Student: What is the target?

Tutor: It is a NUMOD4 domain-containing protein from Phocaeicola dorei, possibly just one domain of it. The binder is a nanobody, numbered sequentially along its chain.

Student: Here is the target: MAILSGSISKEIEIWKDIVGYEGLYQISNLGRVKSLKRYVPHFKGGLKVVPERIKTIFYQKDGRPRVELSKGNLNRKFLVYRLVAQAFIPNPNNYPCINHKDENPTNNSIENLEWCTHKYNMNYGTRTHRTAIAKYKPVGMYHPTLNVLMRVFDSIKETSSYFSVTESIVSKSLRSKSKTVKGYKLKFI

And here is the starting nanobody: QVQLVESGGGLVQAGDSLRLSCAASGRTDSIIAMAWFRQAPGKEREFVAAIIFPGGVTYYADSVRGRFTISKDNAKNTVNLRMNSLKSEDTAIYYCAAFDLRLVDEDKPYQPYHYWGQGTQVTVSS

A model of the two together, with the target as the first chain:
């Protein structure tokens, strides 16, 4: 089954109050957040009607979906998948983290989310493999001023052996654009 | 049909605390918010704090945030304003106001409070 949305089968959207924001906001099993109709103080002394609206989901540099919720004069940002899990997925063991079963952080349906330990989340699926692959990436040695590629090494380990330095020194150079090793610039290829 | 009676005002020294109460009587089943306002001599009436009964959400003017606390006694139709760290500029007549859902005009996005008390004097001396 491709990730084809079933053209004739639709999941029924279910709404629940967000804990601590009862009467103000609800979260759905489909990852939408709704601002409920309410009355709030107006600077002229009365109350303003705030109509019901679907909240905009936004993403910061980490690529994770967030929503901003207001209560009184205070604004707070929340991760959408955490709101979904808190409302719809029982957590009897009081686990601290949420895992995406398909490793797609944009799929925040309840079927794709599970509570887990921090260790489980860090080691899930292909994450450890992706980290290990980075250790064996080819390393280019460049002339310090001409930026000409002079030599390619198969790994950080080969690079460190060539220069007779530790792997840590090579890794620090690759992390920092301003550092050289024995006068040469290094970067992954 | 709703009467609001403020109490708890008086003369206090700067730095002291004071507790105001507002009792609502009459047809109160449709009151969804209550608020405190104040008016110093020669100044316009200004918002102090409000509590919205659904959800229990509270709001404060910047001049009183962190010093004043509004609360509702659910066993009574009474709203309280606890005022800590009082300053001479807090000297004013404090008015209680109530917002009645039955009197809301659905065609207007902004609506004034519908009922007002007679006020209670708070005087803060140096």
């Amino acid at each position: 089954m491709a990730i084809l949305s079933g053209s004739i089968s639709k999941e029924i959207e279910i709404w629940k109050d967000i804990v601590g924001y009862e009467g103000l906001y609800q979260i759905s099993n489909l990852g939408r957040v709704k601002s409920l109709k309410r009355y709030v103080p107006h600077f002229k002394g009365g109350l303003k009607v705030v109509p019901e609206r679907i909240k905009t989901i936004f993403y910061q540099k980490d690529g994770r979906p967030r929503v901003e919720l207001s209560k009184g004069n205070l604004n707070r940002k929340f991760l959408v998948y955490r709101l979904v899990a808190q409302a719809f997925i029982p957590n009897p063991n009081n686990y601290p983290c949420i895992n995406h079963k398909d490793e797609n952080p944009t799929n925040n349906s309840i079927e794709n989310l599970e509570w887990c330990t921090h260790k489980y989340n860090m080691n899930y699926g292909t994450r450890t493999h992706r980290t290990a692959i980075a250790k064996y990436k080819p390393v280019g040695m460049y002339h310090p001023t001409l930026n000409v590629l002079m030599r390619v090494f198969d790994s950080i380990k080969e690079t460190s052996s060539y220069f007779s330095v530790t792997e840590s020194i090579v890794s620090k150079s690759l992390r920092s654009k301003s550092k050289t090793v024995k006068g040469y610039k290094l970067k992954f290829i | 049909q709703v009467q609001l009676v403020e109490s708890g005002g008086g003369l206090v020294q700067a730095g002291d605390s004071l507790r105001l109460s507002c009792a609502a009587s009459g047809r109160t089943d449709s009151i969804i918010a209550m608020a405190w306002f104040r008016q110093a001599p020669g100044k316009e009436r200004e918002f102090v704090a409000a509590i919205i009964f659904p959800g229990g959400v509270t709001y404060y003017a910047d001049s009183v945030r962190g010093r004043f606390t509004i609360s509702k006694d659910n066993a009574k139709n009474t709203v309280n304003l606890r005022m800590n760290s009082l300053k001479s500029e807090d000297t004013a007549i404090y008015y209680c106001a109530a917002f009645d859902l039955r009197l809301v005009d659905e065609d207007k996005p902004y609506q004034p409070y519908h009922y007002w008390g007679q006020g209670t004097q708070v005087t803060v001396s140096s």

Where is the site?

Tutor: It covers the target's strands and loops from Lys37 to Val49, plus Glu22 to Leu24 and Lys71 to Leu74. The structures and outcomes are in silico predictions, drawn from a model's assessment of the interface rather than from measurement.

Student: Each step makes replacements in the baseline, the best nanobody so far. What does Ala33Leu/Ile52Pro do?

Tutor: It is predicted to bind more weakly. Leucine adds bulk in CDR1, and proline restricts the CDR2 backbone. Neither the starting design nor this variant is placed reliably on the target, so contacts cannot explain the loss.

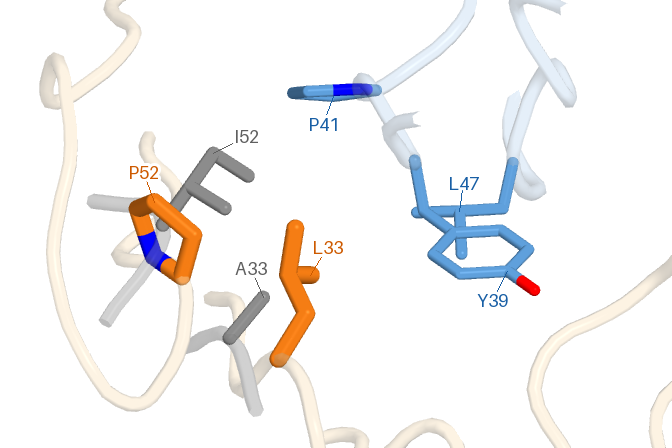
Ala33Leu/Ile52Pro near target Tyr39, Pro41 and Leu47, with old side chains gray, new ones orange and target residues blue. Here and below, any dashes link polar atoms that lie close in one sampled model; a bond that most other predictions lack is treated as absent in the text.

Student: And Val57Ile/Glu106Asp/Tyr110Leu?

Tutor: Predicted affinity is about the same, and the baseline stays. CDR2 gains a carbon, while CDR3 has an acid shortened and an aromatic ring removed. The binding geometry remains uncertain.

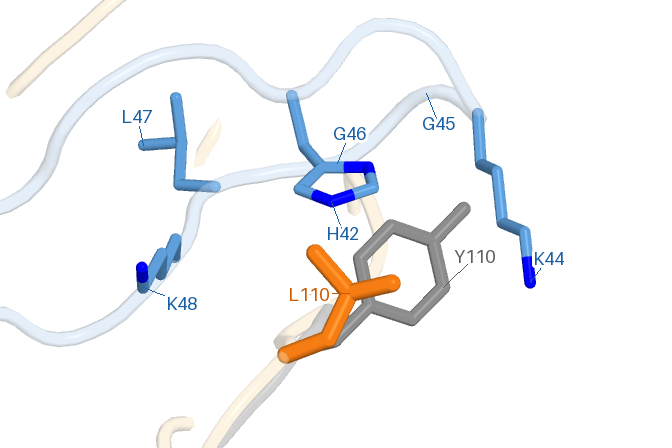
Tyr110Leu beside target His42 and Lys44 to Lys48.

Student: What about Phe99His alone?

Tutor: The calculation disfavors it. This CDR3 position trades a hydrophobic ring for a smaller, more polar one. That suggests the nonpolar surface is useful, though there is no dependable pose to show how.

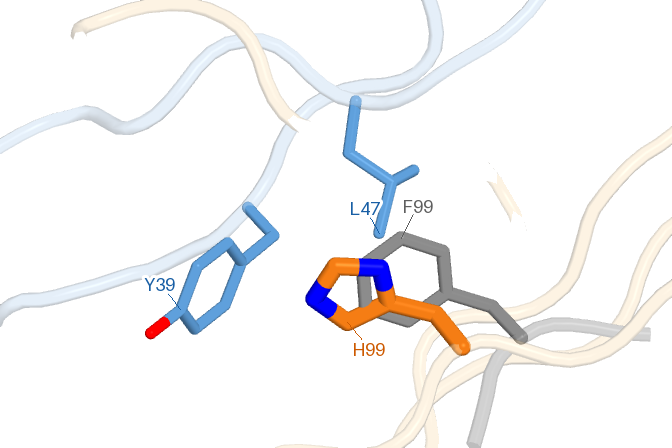
Phe99His with target Tyr39 and Leu47.

Student: How does Ala33His/Ala50Val/Tyr59Gln fare?

Tutor: Predicted affinity is lower. Small side chains in CDR1 and CDR2 grow, and a CDR2 ring becomes a flexible amide. Crowding or lost aromatic surface could be responsible, but the complex is too uncertain to say.

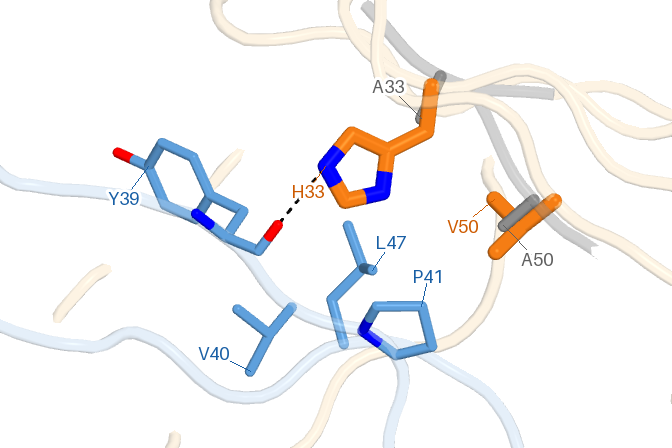
Ala33His/Ala50Val near target Tyr39, Val40, Pro41 and Leu47.

Student: What happens with Gln111Gly?

Tutor: Weaker binding is predicted. Glycine removes the side chain and gives CDR3 more freedom, which may make the loop costlier to order. No trustworthy contacts are available to check that idea.

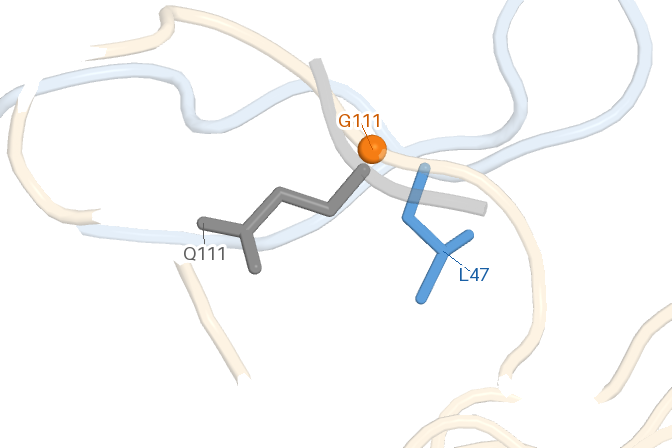
Gln111Gly beside target Leu47.

Student: And Ala50Phe/Phe99Val/Gln111Ser?

Tutor: This combination is disfavored by the calculation. CDR2 gains a large ring, while CDR3 loses one and has a polar side chain shortened. The nanobody's placement is still unresolved, and no replacement can be singled out.

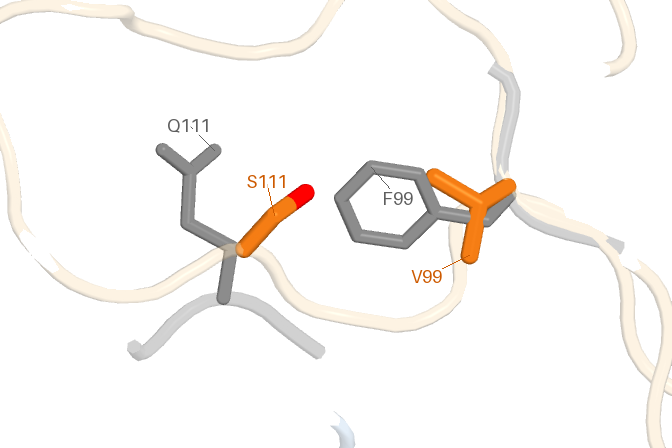
Gln111Ser/Phe99Val, with the old binder laid onto the new pose and no target residue close enough to draw.

Student: What does Phe99Asp/Glu106Gln/Pro109Ile give?

Tutor: It is predicted to bind more weakly. Within CDR3, a ring becomes an acid, another acid is neutralized, and proline's constraint goes. Contacts offer no explanation, although every variant so far that lacks binder Phe99 has fallen behind.

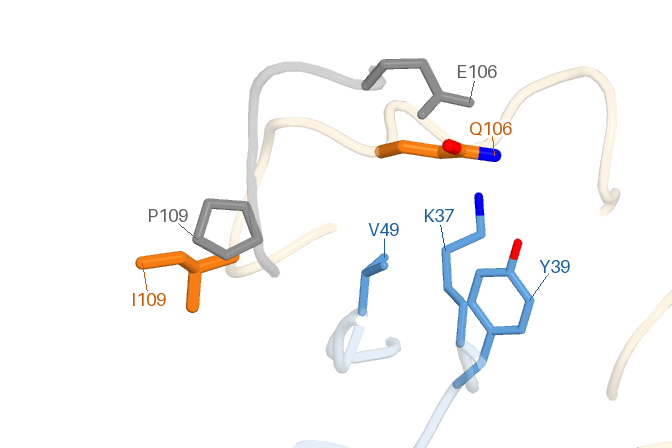
Pro109Ile/Glu106Gln near target Lys37, Tyr39 and Val49.

Student: What about Tyr110Ala?

Tutor: The calculation is essentially indifferent. Cutting this CDR3 ring back to a methyl group has no clear cost, but both designs lack a settled position on the target.

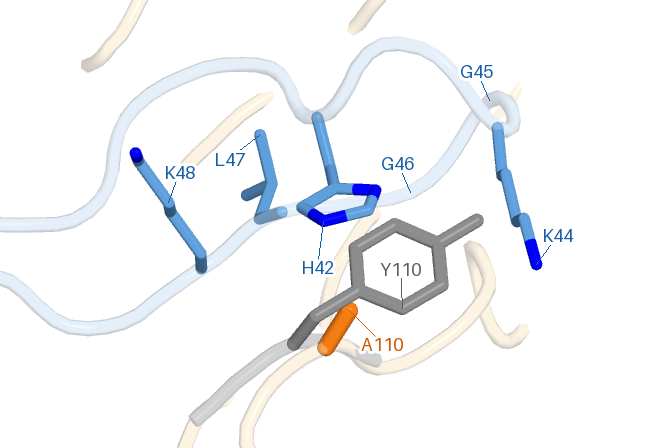
Tyr110Ala with target His42 and Lys44 to Lys48.

Student: And Tyr110Pro?

Tutor: Again, predicted affinity hardly moves, even with the backbone constrained. Tolerance in a poorly defined complex says little about what the residue could contribute to a well-defined one. The starting design remains the baseline.

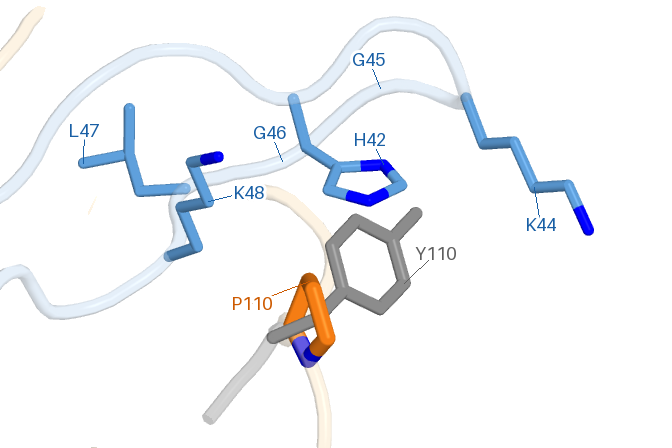
Tyr110Pro alongside target His42 and Lys44 to Lys48.

Student: How does Ile52Glu/Pro109Trp do?

Tutor: Predicted affinity drops. A hydrophobic CDR2 residue becomes charged, and a compact CDR3 residue becomes very bulky. Either could be costly, and there is no credible pose to distinguish them.

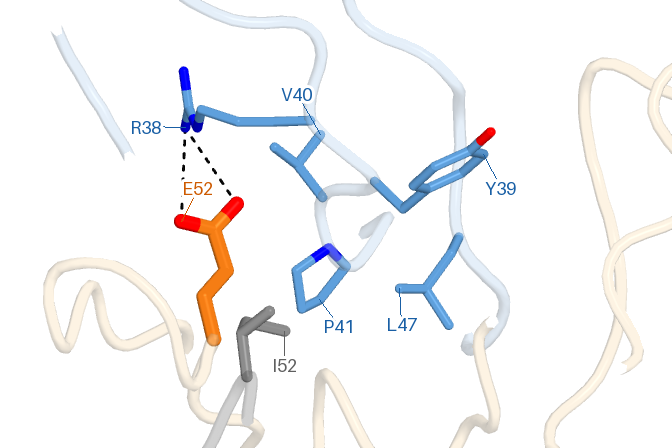
Ile52Glu near target Arg38 to Pro41 and Leu47.

Student: What about Thr58Tyr/Tyr59Asp/Tyr113Phe?

Tutor: It is neither favored nor disfavored, so it is set aside. CDR2 gains a ring at one position and trades a ring for an acid at the next, while CDR3 loses a hydroxyl. The effects might be small or might cancel; the docking is still ambiguous.

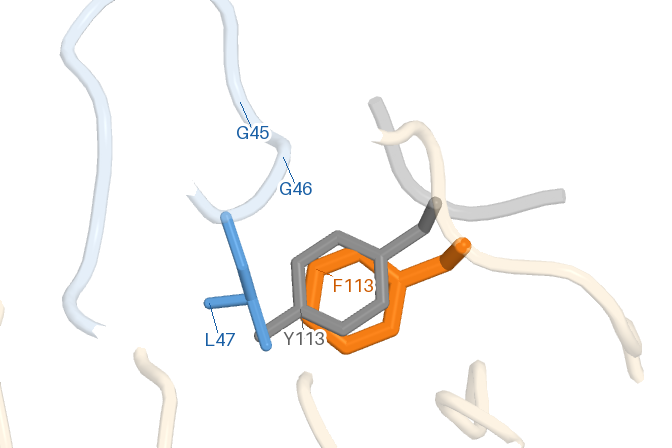
Tyr113Phe beside target Gly45, Gly46 and Leu47.

Student: What does Gln111Thr do?

Tutor: It is predicted to bind more tightly and becomes the baseline. A defined pose now appears, with the backbone of binder Thr111 hydrogen-bonded to the backbone of target Leu47.

Student: Why would a side chain matter to a backbone bond?

Tutor: Threonine branches close to the backbone and tends to favor extended conformations. It may therefore shape CDR3 for pairing with the target strand. That inference fits the earlier variants, since glutamine, glycine and serine all lack the branch.

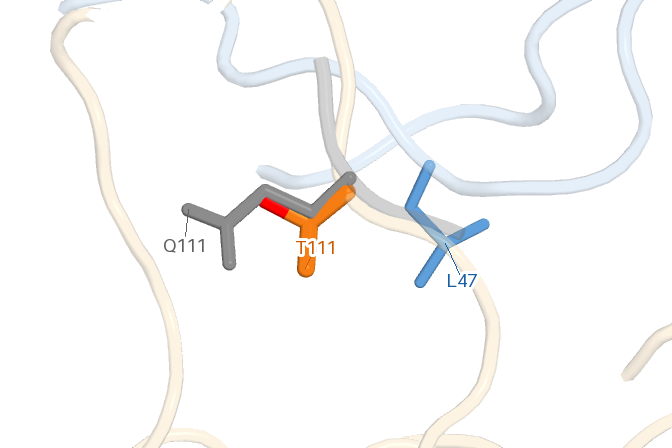
Gln111Thr next to target Leu47.

Student: From that baseline, what about Ile52Val/Val104Ile/Pro112Ile?

Tutor: Predicted affinity is far lower, and the defined pose is lost. In the baseline, binder Ile52 rests against target Leu47, binder Val104 meets target Tyr39, and binder Pro112 grazes target Gly46. Shortening the first and enlarging the second may spoil a close fit, while removing proline may loosen CDR3 beside the backbone bond. Their shares cannot be separated.

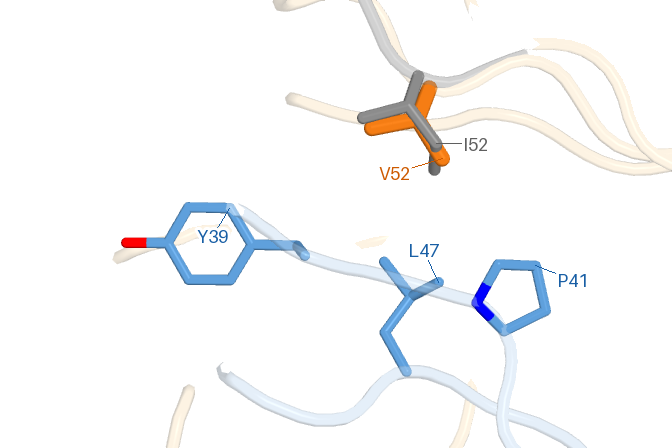
Ile52Val with target Tyr39, Pro41 and Leu47.

Student: And Arg102Asp?

Tutor: Predicted binding is about unchanged, and the baseline keeps arginine. Neither side chain makes lasting contact with the target, which probably explains why this CDR3 position tolerates a charge reversal. Elsewhere, a backbone hydrogen bond between binder Gly55 and target Glu22 disappears without an evident penalty.

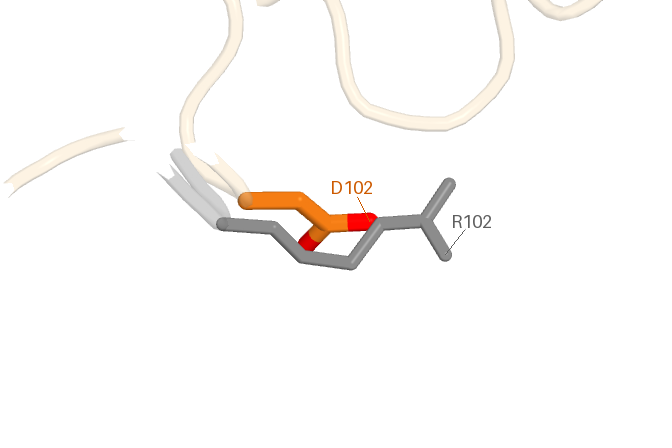
Arg102Asp, with no target residue close enough to draw.

Student: What comes of Gly55Trp/Tyr59Glu?

Tutor: The calculation disfavors it, and the placement becomes unreliable. In the baseline's CDR2, Gly55 makes that bond to target Glu22, and Tyr59 lies against target Pro41. The bond has just looked dispensable, so likelier causes are tryptophan straining the loop or glutamate being a poor partner for proline's nonpolar ring.

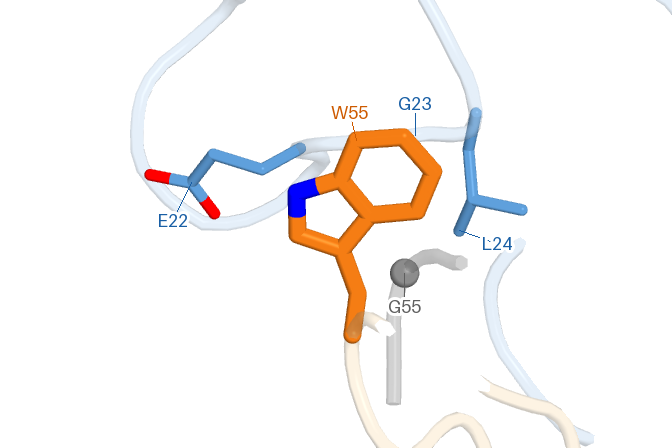
Gly55Trp near target Glu22, Gly23 and Leu24.

Student: How about Pro54Ile/Thr58His/Tyr113Phe?

Tutor: Predicted affinity is higher, and all three enter the baseline. Binder Ile54 only brushes target Gly23, as proline did. Binder His58 lightly touches target Gly72 and Asn73, where threonine had no lasting contact. Binder Phe113 covers target Gly45, Gly46 and Leu47 just as tyrosine did, so the hydroxyl seems unnecessary.

Elsewhere, binder Tyr59 gains contact with target Val40, and the bond from binder Gly55 to target Glu22 is lost. CDR2 may be settling differently, but no single replacement can take the credit.

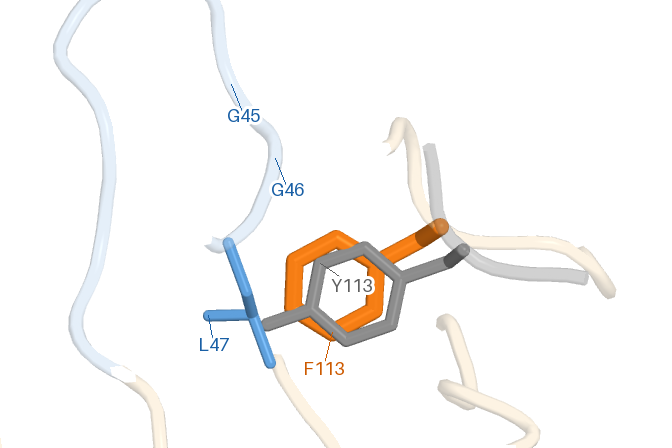
Tyr113Phe with target Gly45, Gly46 and Leu47.

Student: What does Leu101Phe/Tyr110Phe/Phe113Leu do?

Tutor: It is predicted to bind far more weakly, with no dependable pose left. In the baseline, binder Leu101 sits against target Tyr39, and binder Tyr110 lies across target His42, Lys44, Gly46 and Lys48. Binder Phe113 covers target Gly45 to Leu47.

A ring at 101 may crowd the target's tyrosine, and losing the hydroxyl at 110 may matter in those polar surroundings. Leucine at 113 may also cover the exposed glycine backbone less well than a flat ring. Any of these could contribute.

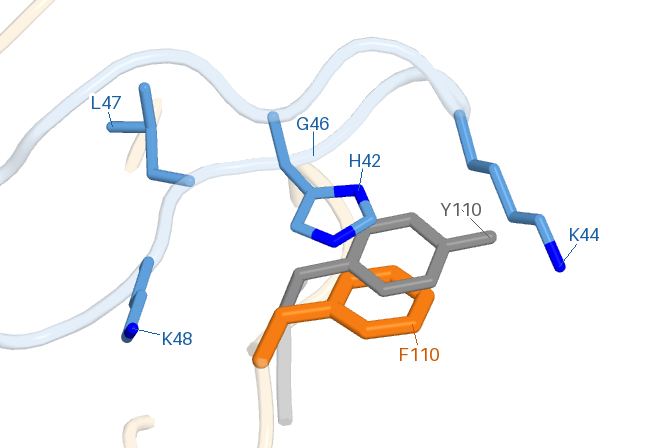
Tyr110Phe near target His42, Lys44, Gly46, Leu47 and Lys48.

Student: And Gly56Leu/Tyr59Trp?

Tutor: This pair is favored by the calculation and is carried forward. Binder Leu56 makes only glancing contact with target Lys71, like the glycine before it. Binder Trp59 keeps tyrosine's contacts with target Val40, Pro41 and Gly72, and also reaches Asn73. The larger ring plausibly spans those two target segments better, though its effect is not isolated from the leucine's.

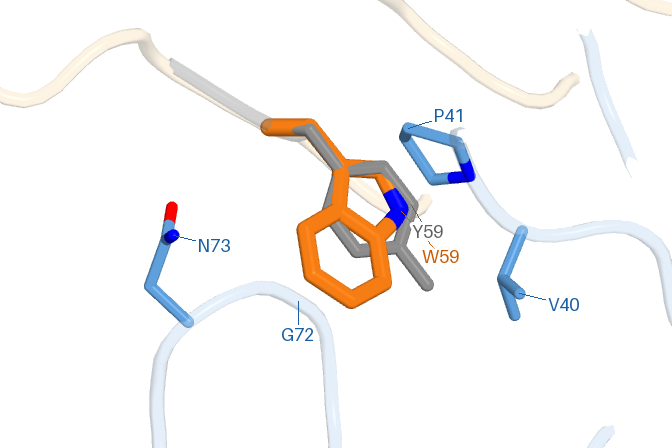
Tyr59Trp with target Val40, Pro41, Gly72 and Asn73.

Student: Which design is best overall?

Tutor: The one carrying Pro54Ile/Gly56Leu/Thr58His/Tyr59Trp/Gln111Thr/Tyr113Phe. Its predicted affinity is far higher than the starting design's, although the modelled interface is only moderately confident.

Its sequence is: QVQLVESGGGLVQAGDSLRLSCAASGRTDSIIAMAWFRQAPGKEREFVAAIIFIGLVHWYADSVRGRFTISKDNAKNTVNLRMNSLKSEDTAIYYCAAFDLRLVDEDKPYTPFHYWGQGTQVTVSS

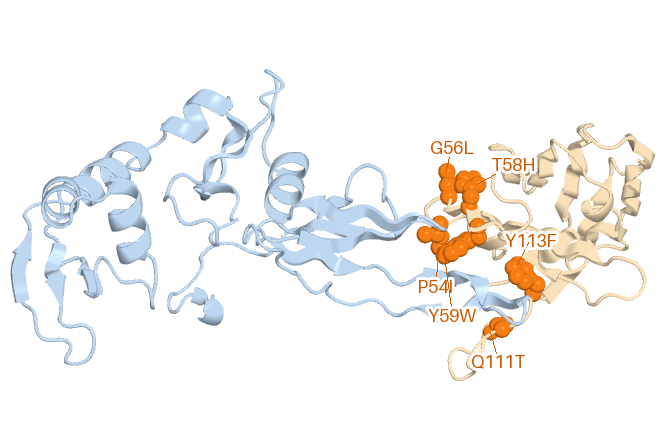
The whole final complex, with the target pale blue, the binder pale orange and side chains that differ from the start as orange spheres.

Student: So what does this target want from a binder?

Tutor: The predictions favor backbone pairing with target Leu47, surrounded by hydrophobic contacts. Threonine at binder position 111 is the only replacement shown to help on its own. Binder Ile52, Phe99 and Phe113 gather around that leucine, while binder Ile32, Phe99, Leu101 and Val104 surround target Tyr39.

Aromatic rings suit the target's glycine-containing stretch: binder Tyr110 and Phe113 cover it, and framework Phe37 meets target Gly45. The early tolerance at 110 predates a defined pose, so it is weak grounds for removing that ring. An acid suits binder position 106, where glutamate forms a salt bridge with target Lys37, hydrogen-bonds to target Tyr39 and touches target Val49.

In CDR2, the predictions favor a design with a broad ring at 59, reaching from target Val40 and Pro41 to Gly72 and Asn73. Binder Val57 adds nonpolar contact with target Leu24 and Lys71. From the framework, Tyr60 makes a backbone hydrogen bond to target Asn73, and Arg65 leans against the same residue.

Student: And what should a design avoid?

Tutor: The calculation disfavors glycine at binder position 111 and histidine at 99. It also argues against disturbing Ile52 or resizing the hydrophobic side chains around target Tyr39 and Leu47, though that evidence comes from combined replacements. Reversing the charge at binder position 102, which makes no steady contact, brings no predicted gain.